Q: How does a binder grip a site made mostly of loops, where proline rings and exposed backbone lie among positively charged side chains? The target is the UPF0235 protein DEO49_07915 from Sutterellaceae, or possibly one domain of it.

Target sequence: MKNKPEKNLGSGDCRTTTTPAWLSQSEDGAFYVLVHAQPGAKKDRVSGEFNSRLKIALAAPPVDGKANAALQKFLSKRLGVAKSAVTLASGETMRDKRLRISGVTAEQLIGLLSGEP

Starting minibinder: SEENRREEEAILALLSPEERRIFKVMAKIYMAWGLTPAEIFEVFLEYSEEEQERYYEEYPHYLQ

Predicted starting complex, target first:
């Protein structure tokens, strides 16, 4: 019989106000996080939301992979996971990115990346 | 885009020749990711002279 049902309605579906628009879950249990990158900032930080994406300032220019590496390092350190658990799913040369993140729960992602009001 | 080009030209008109060179390097790098000239100008204005010079030193091929 079936023993590993999919999540309720499938991966990548953001259906409620309790789940941020920038967060969805893939079929294999990892998460997709939508990011609007702000390269060239003074420090790495989460700076809010923009166009339903998590806005992340990065202290690196968008060249030679520097800003992408800074983003991966920032998120892996903030979430307490290995760098390999944070991979770029799309947007390598764009500020609007989709990241695949594993090894964490939705509560951890929301709690650590939404910040305090 | 034509709006981005006009915006960049307006910004360059405000800058010294040395600042124009640095800004042009930054613009080529940042606009590839889709930042507007206005957004790049904000980065430029927050950089110290040392940080601005780093673009010149690391990416000199963009000056030509």
């Amino acid at each position: 019989m079936k023993n590993k049902p999919e999540k309720n309605l499938g991966s990548g579906d953001c259906r409620t106000t309790t789940t941020p628009a920038w967060l969805s879950q893939s079929e294999d249990g990892a998460f997709y996080v939508l990011v609007h990158a702000q390269p060239g900032a003074k420090k790495d930080r989460v700076s809010g939301e923009f166009n339903s994406r998590l806005k992340i300032a990065l202290a690196a220019p968008p060249v030679d992979g520097k800003a992408n590496a800074a983003l991966q390092k920032f998120l892996s350190k903030r979430l307490g996971v290995a760098k390999s658990a944070v991979t770029l799913a799309s947007g390598e040369t764009m500020r609007d990115k989709r990241l695949r993140i594993s090894g964490v729960t939705a509560e951890q992602l929301i709690g650590l990346l939404s910040g305090e009001p | 885009s034509e709006e981005n080009r006009r915006e960049e030209e307006a910004i360059l008109a405000l800058l010294s020749p040395e600042e124009r060179r640095i800004f042009k390097v930054m613009a080529k790098i940042y606009m590839a990711w889709g930042l507007t000239p206005a957004e790049i100008f904000e980065v430029f204005l927050e950089y110290s002279e040392e940080e601005q010079e780093r673009y010149y030193e690391e990416y000199p091929h963009y000056l030509q």

A: It has to cover the nonpolar patches while giving polar groups partners or access to water. All structures and binding outcomes here are predictions, not measurements.

Q: The first trial is E46K. This glutamate in the binder's helix 3 only grazes target K42. What happens?

A: The mutation is expected to reduce affinity sharply. No reliable bound arrangement emerges, perhaps because the new positive charge repels target K42.

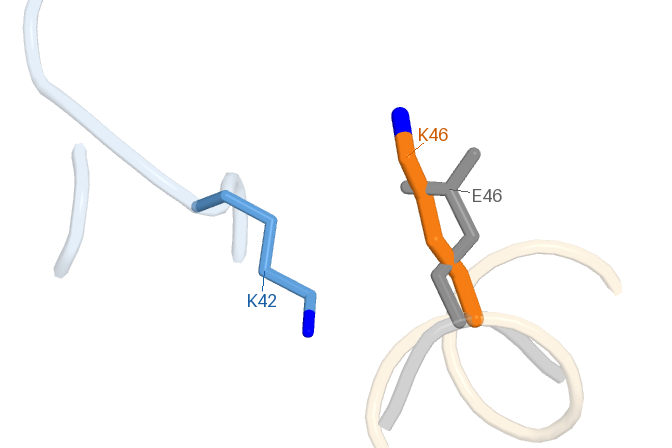
E46K is overlaid on the earlier pose near target K42, with the old side chain gray, the new one orange and target residues blue. Each close-up shows one of several predicted models, with close polar atoms joined by dashes; a bond that most other predictions lack is treated as absent in the text.

Q: What about W33V? In helix 2, this tryptophan lies against target P39, P62, A67, N68, T93, M94, R95 and K97.

A: The calculation strongly disfavors it and cannot place the binder with confidence. Valine is probably too small to span those surfaces.

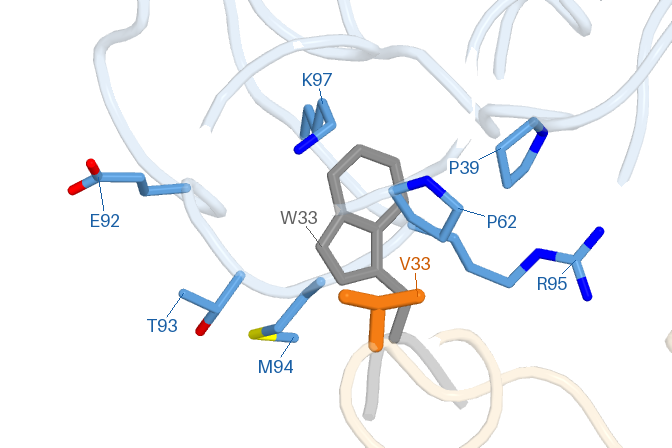
W33V is overlaid on the earlier pose among target P39, P62, M94 and R95.

Q: And W33Q+Y59M? Besides that tryptophan, it replaces a loop tyrosine that touches target V63 and hydrogen-bonds to K66.

A: A large drop in affinity is expected, with no convincing complex. Glutamine lacks the broad ring and methionine the hydroxyl, so either could contribute.

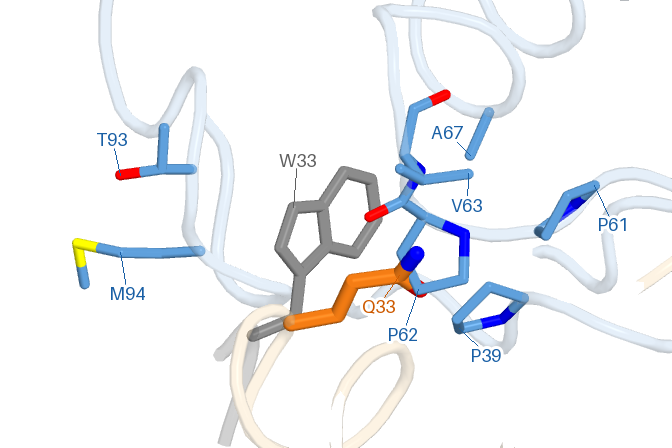
W33Q is overlaid on the earlier pose near target P39, P62 and M94.

Q: Binder Y47, in a loop, hydrogen-bonds to the backbone of target G40, while Y55 in helix 4 rests on target P61. How does Y47L+Y55I fare?

A: It is heavily disfavored, and its placement is uncertain. Leucine's side chain cannot hydrogen-bond, and isoleucine offers proline no flat ring, but these possible costs cannot be separated.

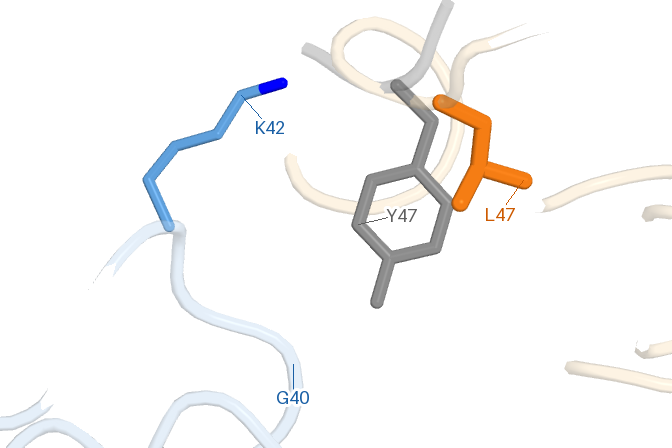
Y47L is shown with target G40 and K42.

Q: E51W+Y59A changes a helix 4 glutamate salt-bridged to target K42, plus the tyrosine beside target V63 and K66. What follows?

A: The pair is expected to reduce affinity greatly. No dependable pose remains, plausibly because a charge pair and an aromatic contact disappear together.

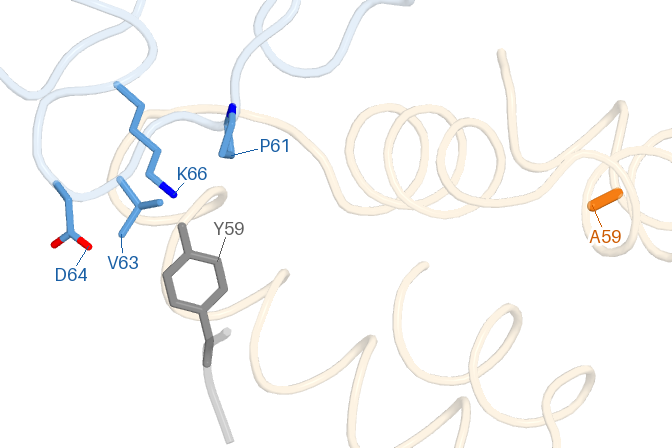
Y59A is overlaid on the earlier pose near target V63 and K66.

Q: What of Y47K+Q52R? Binder Y47 bonds to target G40, while Q52 in helix 4 has no lasting target contact.

A: The calculation favors it, and it replaces the starting design as the running best. Binder K47 keeps the hydrogen bond to the G40 backbone, R52 finds no steady partner, and E51 loses its salt bridge to target K42. Lysine apparently can replace tyrosine as a donor, but the contacts don't explain the gain or assign it to either mutation.

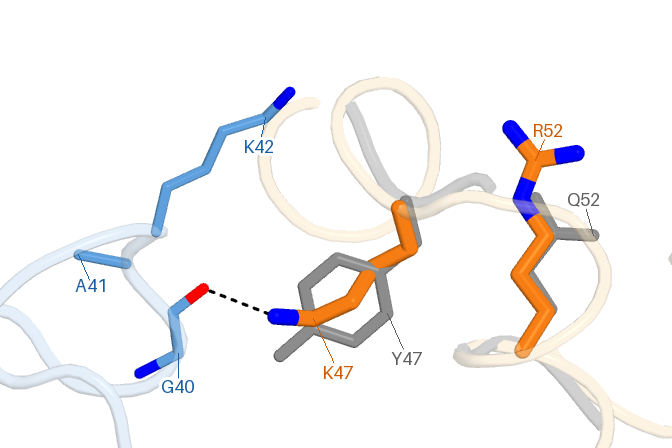
Y47K+Q52R is shown with target G40, A41 and K42.

Q: L35W enlarges a loop residue lying against target P39 and R95. What is predicted?

A: It is expected to reduce affinity. Tryptophan keeps both contacts, and the binder's G34 backbone gains a hydrogen bond to target R95. However, binder Y30 loses contact with target P39 and P61, suggesting that the bulk disturbs neighboring packing.

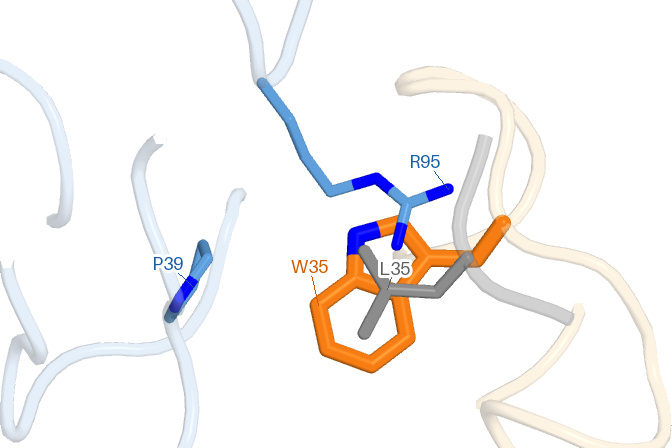
L35W is shown with target P39 and R95.

Q: And E39P+K47T? Binder E39, in helix 3, forms a salt bridge with target R95, and K47 bonds to target G40.

A: This is strongly disfavored, with no trustworthy pose. Proline removes the charge and may distort the helix, while threonine may be too short to reach the target backbone.

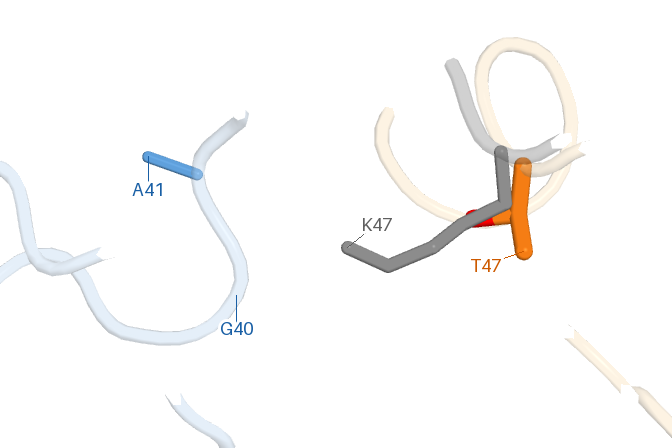
K47T is overlaid on the earlier pose near target G40 and A41.

Q: Y30I+E46W alters the helix 2 tyrosine covering target P39, G40, P61 and P62, and the glutamate skimming target K42. How does it compare?

A: Predicted affinity falls steeply, and the binding geometry is unresolved. Losing a ring among prolines could be responsible, as could adding bulk beside K42.

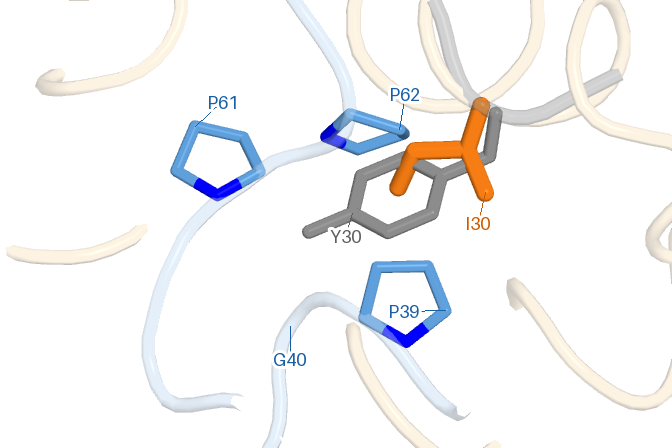
Y30I is overlaid on the earlier pose among target P39, G40, P61 and P62.

Q: What does Y59S do alone, given that tyrosine's contacts with target V63 and K66?

A: It is disfavored by the calculation. Serine makes no persistent target contact, so a hydroxyl seems insufficient without the ring's reach and surface.

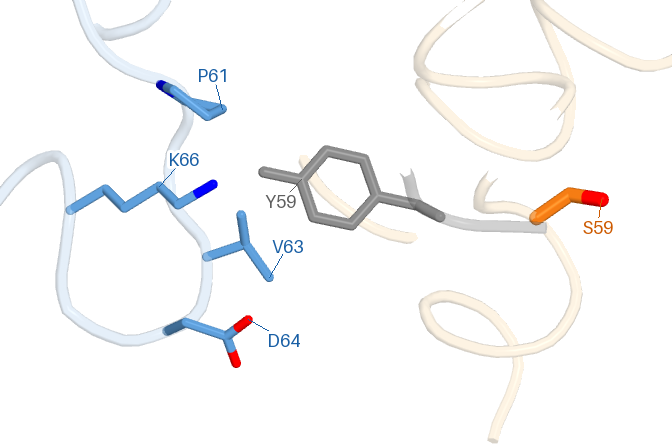
Y59S is shown with target P61, V63, D64 and K66.

Q: V43I adds a carbon where helix 3 meets target G40. Does that matter?

A: Expected affinity is essentially unchanged, so the running best keeps valine. Isoleucine covers the same glycine, apparently just as well.

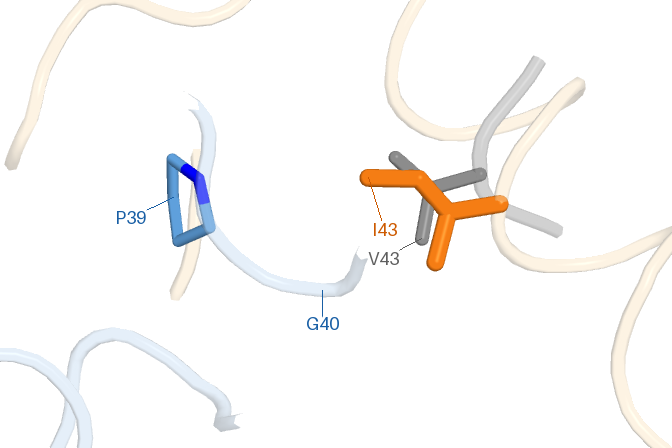
V43I is shown with target P39 and G40.

Q: How about L35Y, at the leucine touching target P39 and R95?

A: The calculation has no clear preference, and leucine stays. Tyrosine touches R95 but not P39. As with L35W, binder G34 gains its backbone bond to R95 while binder Y30 loses target P39 and P61. Gains and losses may cancel here, though the contacts don't explain why tryptophan fares worse.

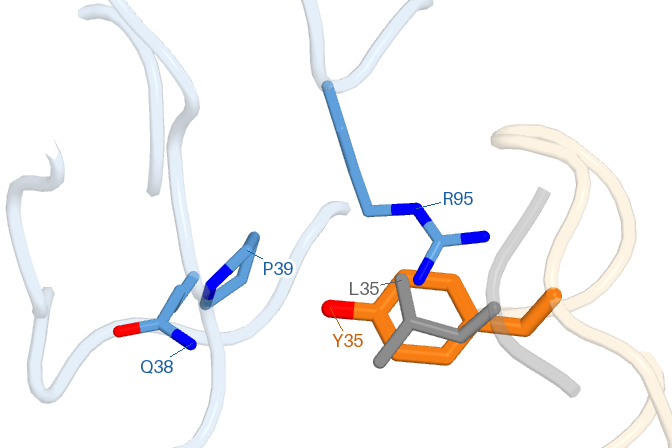
L35Y is shown with target Q38, P39 and R95.

Q: V43G+Y55V shrinks the residues resting on target G40 and P61, respectively. What is the result?

A: It is expected to reduce affinity substantially. Binder G43 hardly reaches G40, and V55 has no stable contact. Binder E51 regains target K42 and binder Y59 picks up P61, but these seemingly cannot offset the lost packing.

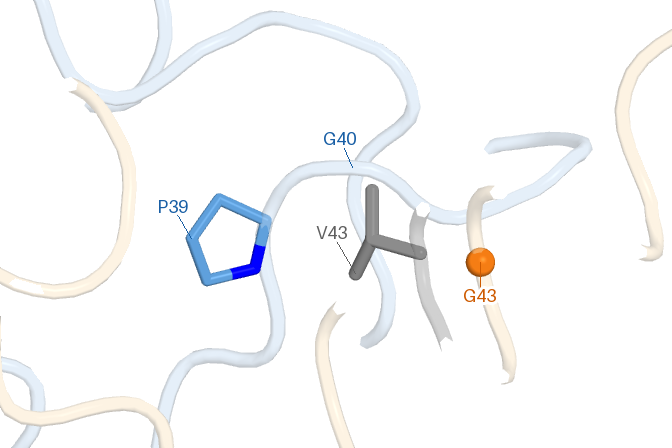
V43G is shown with target P39 and G40.

Q: And R21L+V43I? Binder R21, in helix 2, has no consistent target contact, and V43 sits on target G40.

A: The pair is expected to enhance affinity and becomes the running best. Binder I43 still meets G40, and L21 makes no steady contact. Since V43I alone is neutral, R21L appears to matter, by itself or with isoleucine. The contacts don't reveal why.

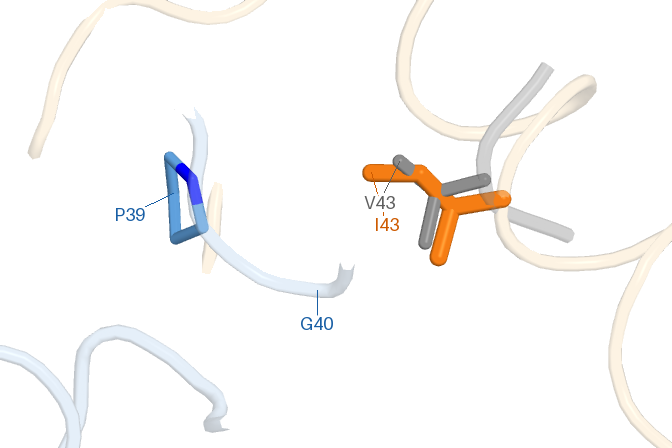
V43I is shown beside target P39 and G40.

Q: I43M+Y62V replaces that isoleucine on target G40 and a loop tyrosine now touching target V63. How does it do?

A: The calculation disfavors it. Binder M43 merely brushes target P39 and V62 loses its hold, although Y59 gains target P61. Poorer packing at either mutated position could be the cause.

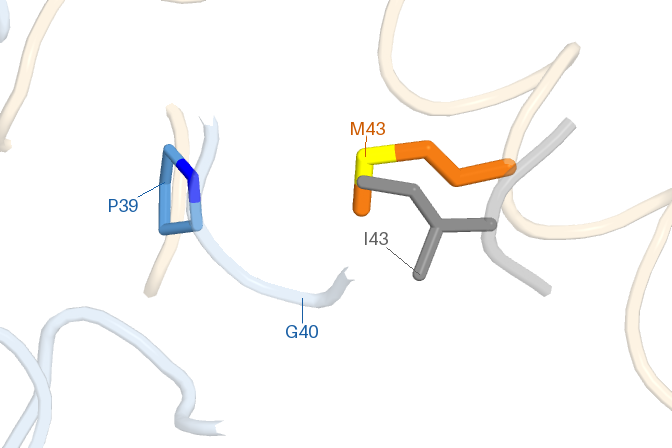
I43M is shown with target P39 and G40.

Q: What about V25I, at a helix 2 position with no regular target partner?

A: It is favored by the calculation and carried forward. Isoleucine has no steady target contact either, so an effect on the binder's own packing is only a guess.

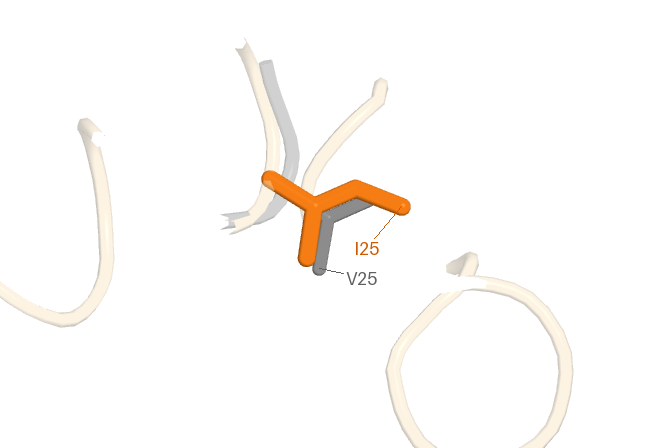
V25I is shown with no target residue near enough to draw.

Q: Which design is best overall?

A: The one carrying R21L+V25I+V43I+Y47K+Q52R. It is strongly favored over the start, and its interface is confidently predicted.

Final sequence: SEENRREEEAILALLSPEERLIFKIMAKIYMAWGLTPAEIFEIFLEKSEEERERYYEEYPHYLQ

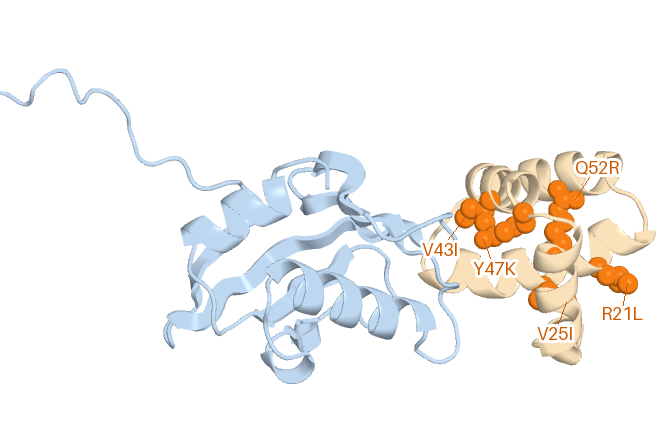
The final complex shows the target in pale blue, the binder in pale orange and the side chains changed from the start as orange spheres.

Q: So what does this target want from a binder?

A: The predictions favor aromatic rings against its prolines and valine: binder W33 and Y59, supported by single mutations, and Y30, Y55 and Y62, changed only in pairs. Binder I29, L35 and valine or isoleucine at 43 complete the nonpolar surface. Around it, the favored design pairs binder E39 with target R95 and binder E58 with target K66. Binder K47 donates a hydrogen bond to the target's G40 backbone, and the binder's E46 backbone bonds to target K42.

The predictions argue against shrinking the aromatics, placing lysine at 46 or putting tryptophan at 35, and less directly against proline at 39, glycine or methionine at 43, and leucine or threonine at 47. They favor preserving the central contacts, with leucine at 21 and isoleucine at 25 outside the interface.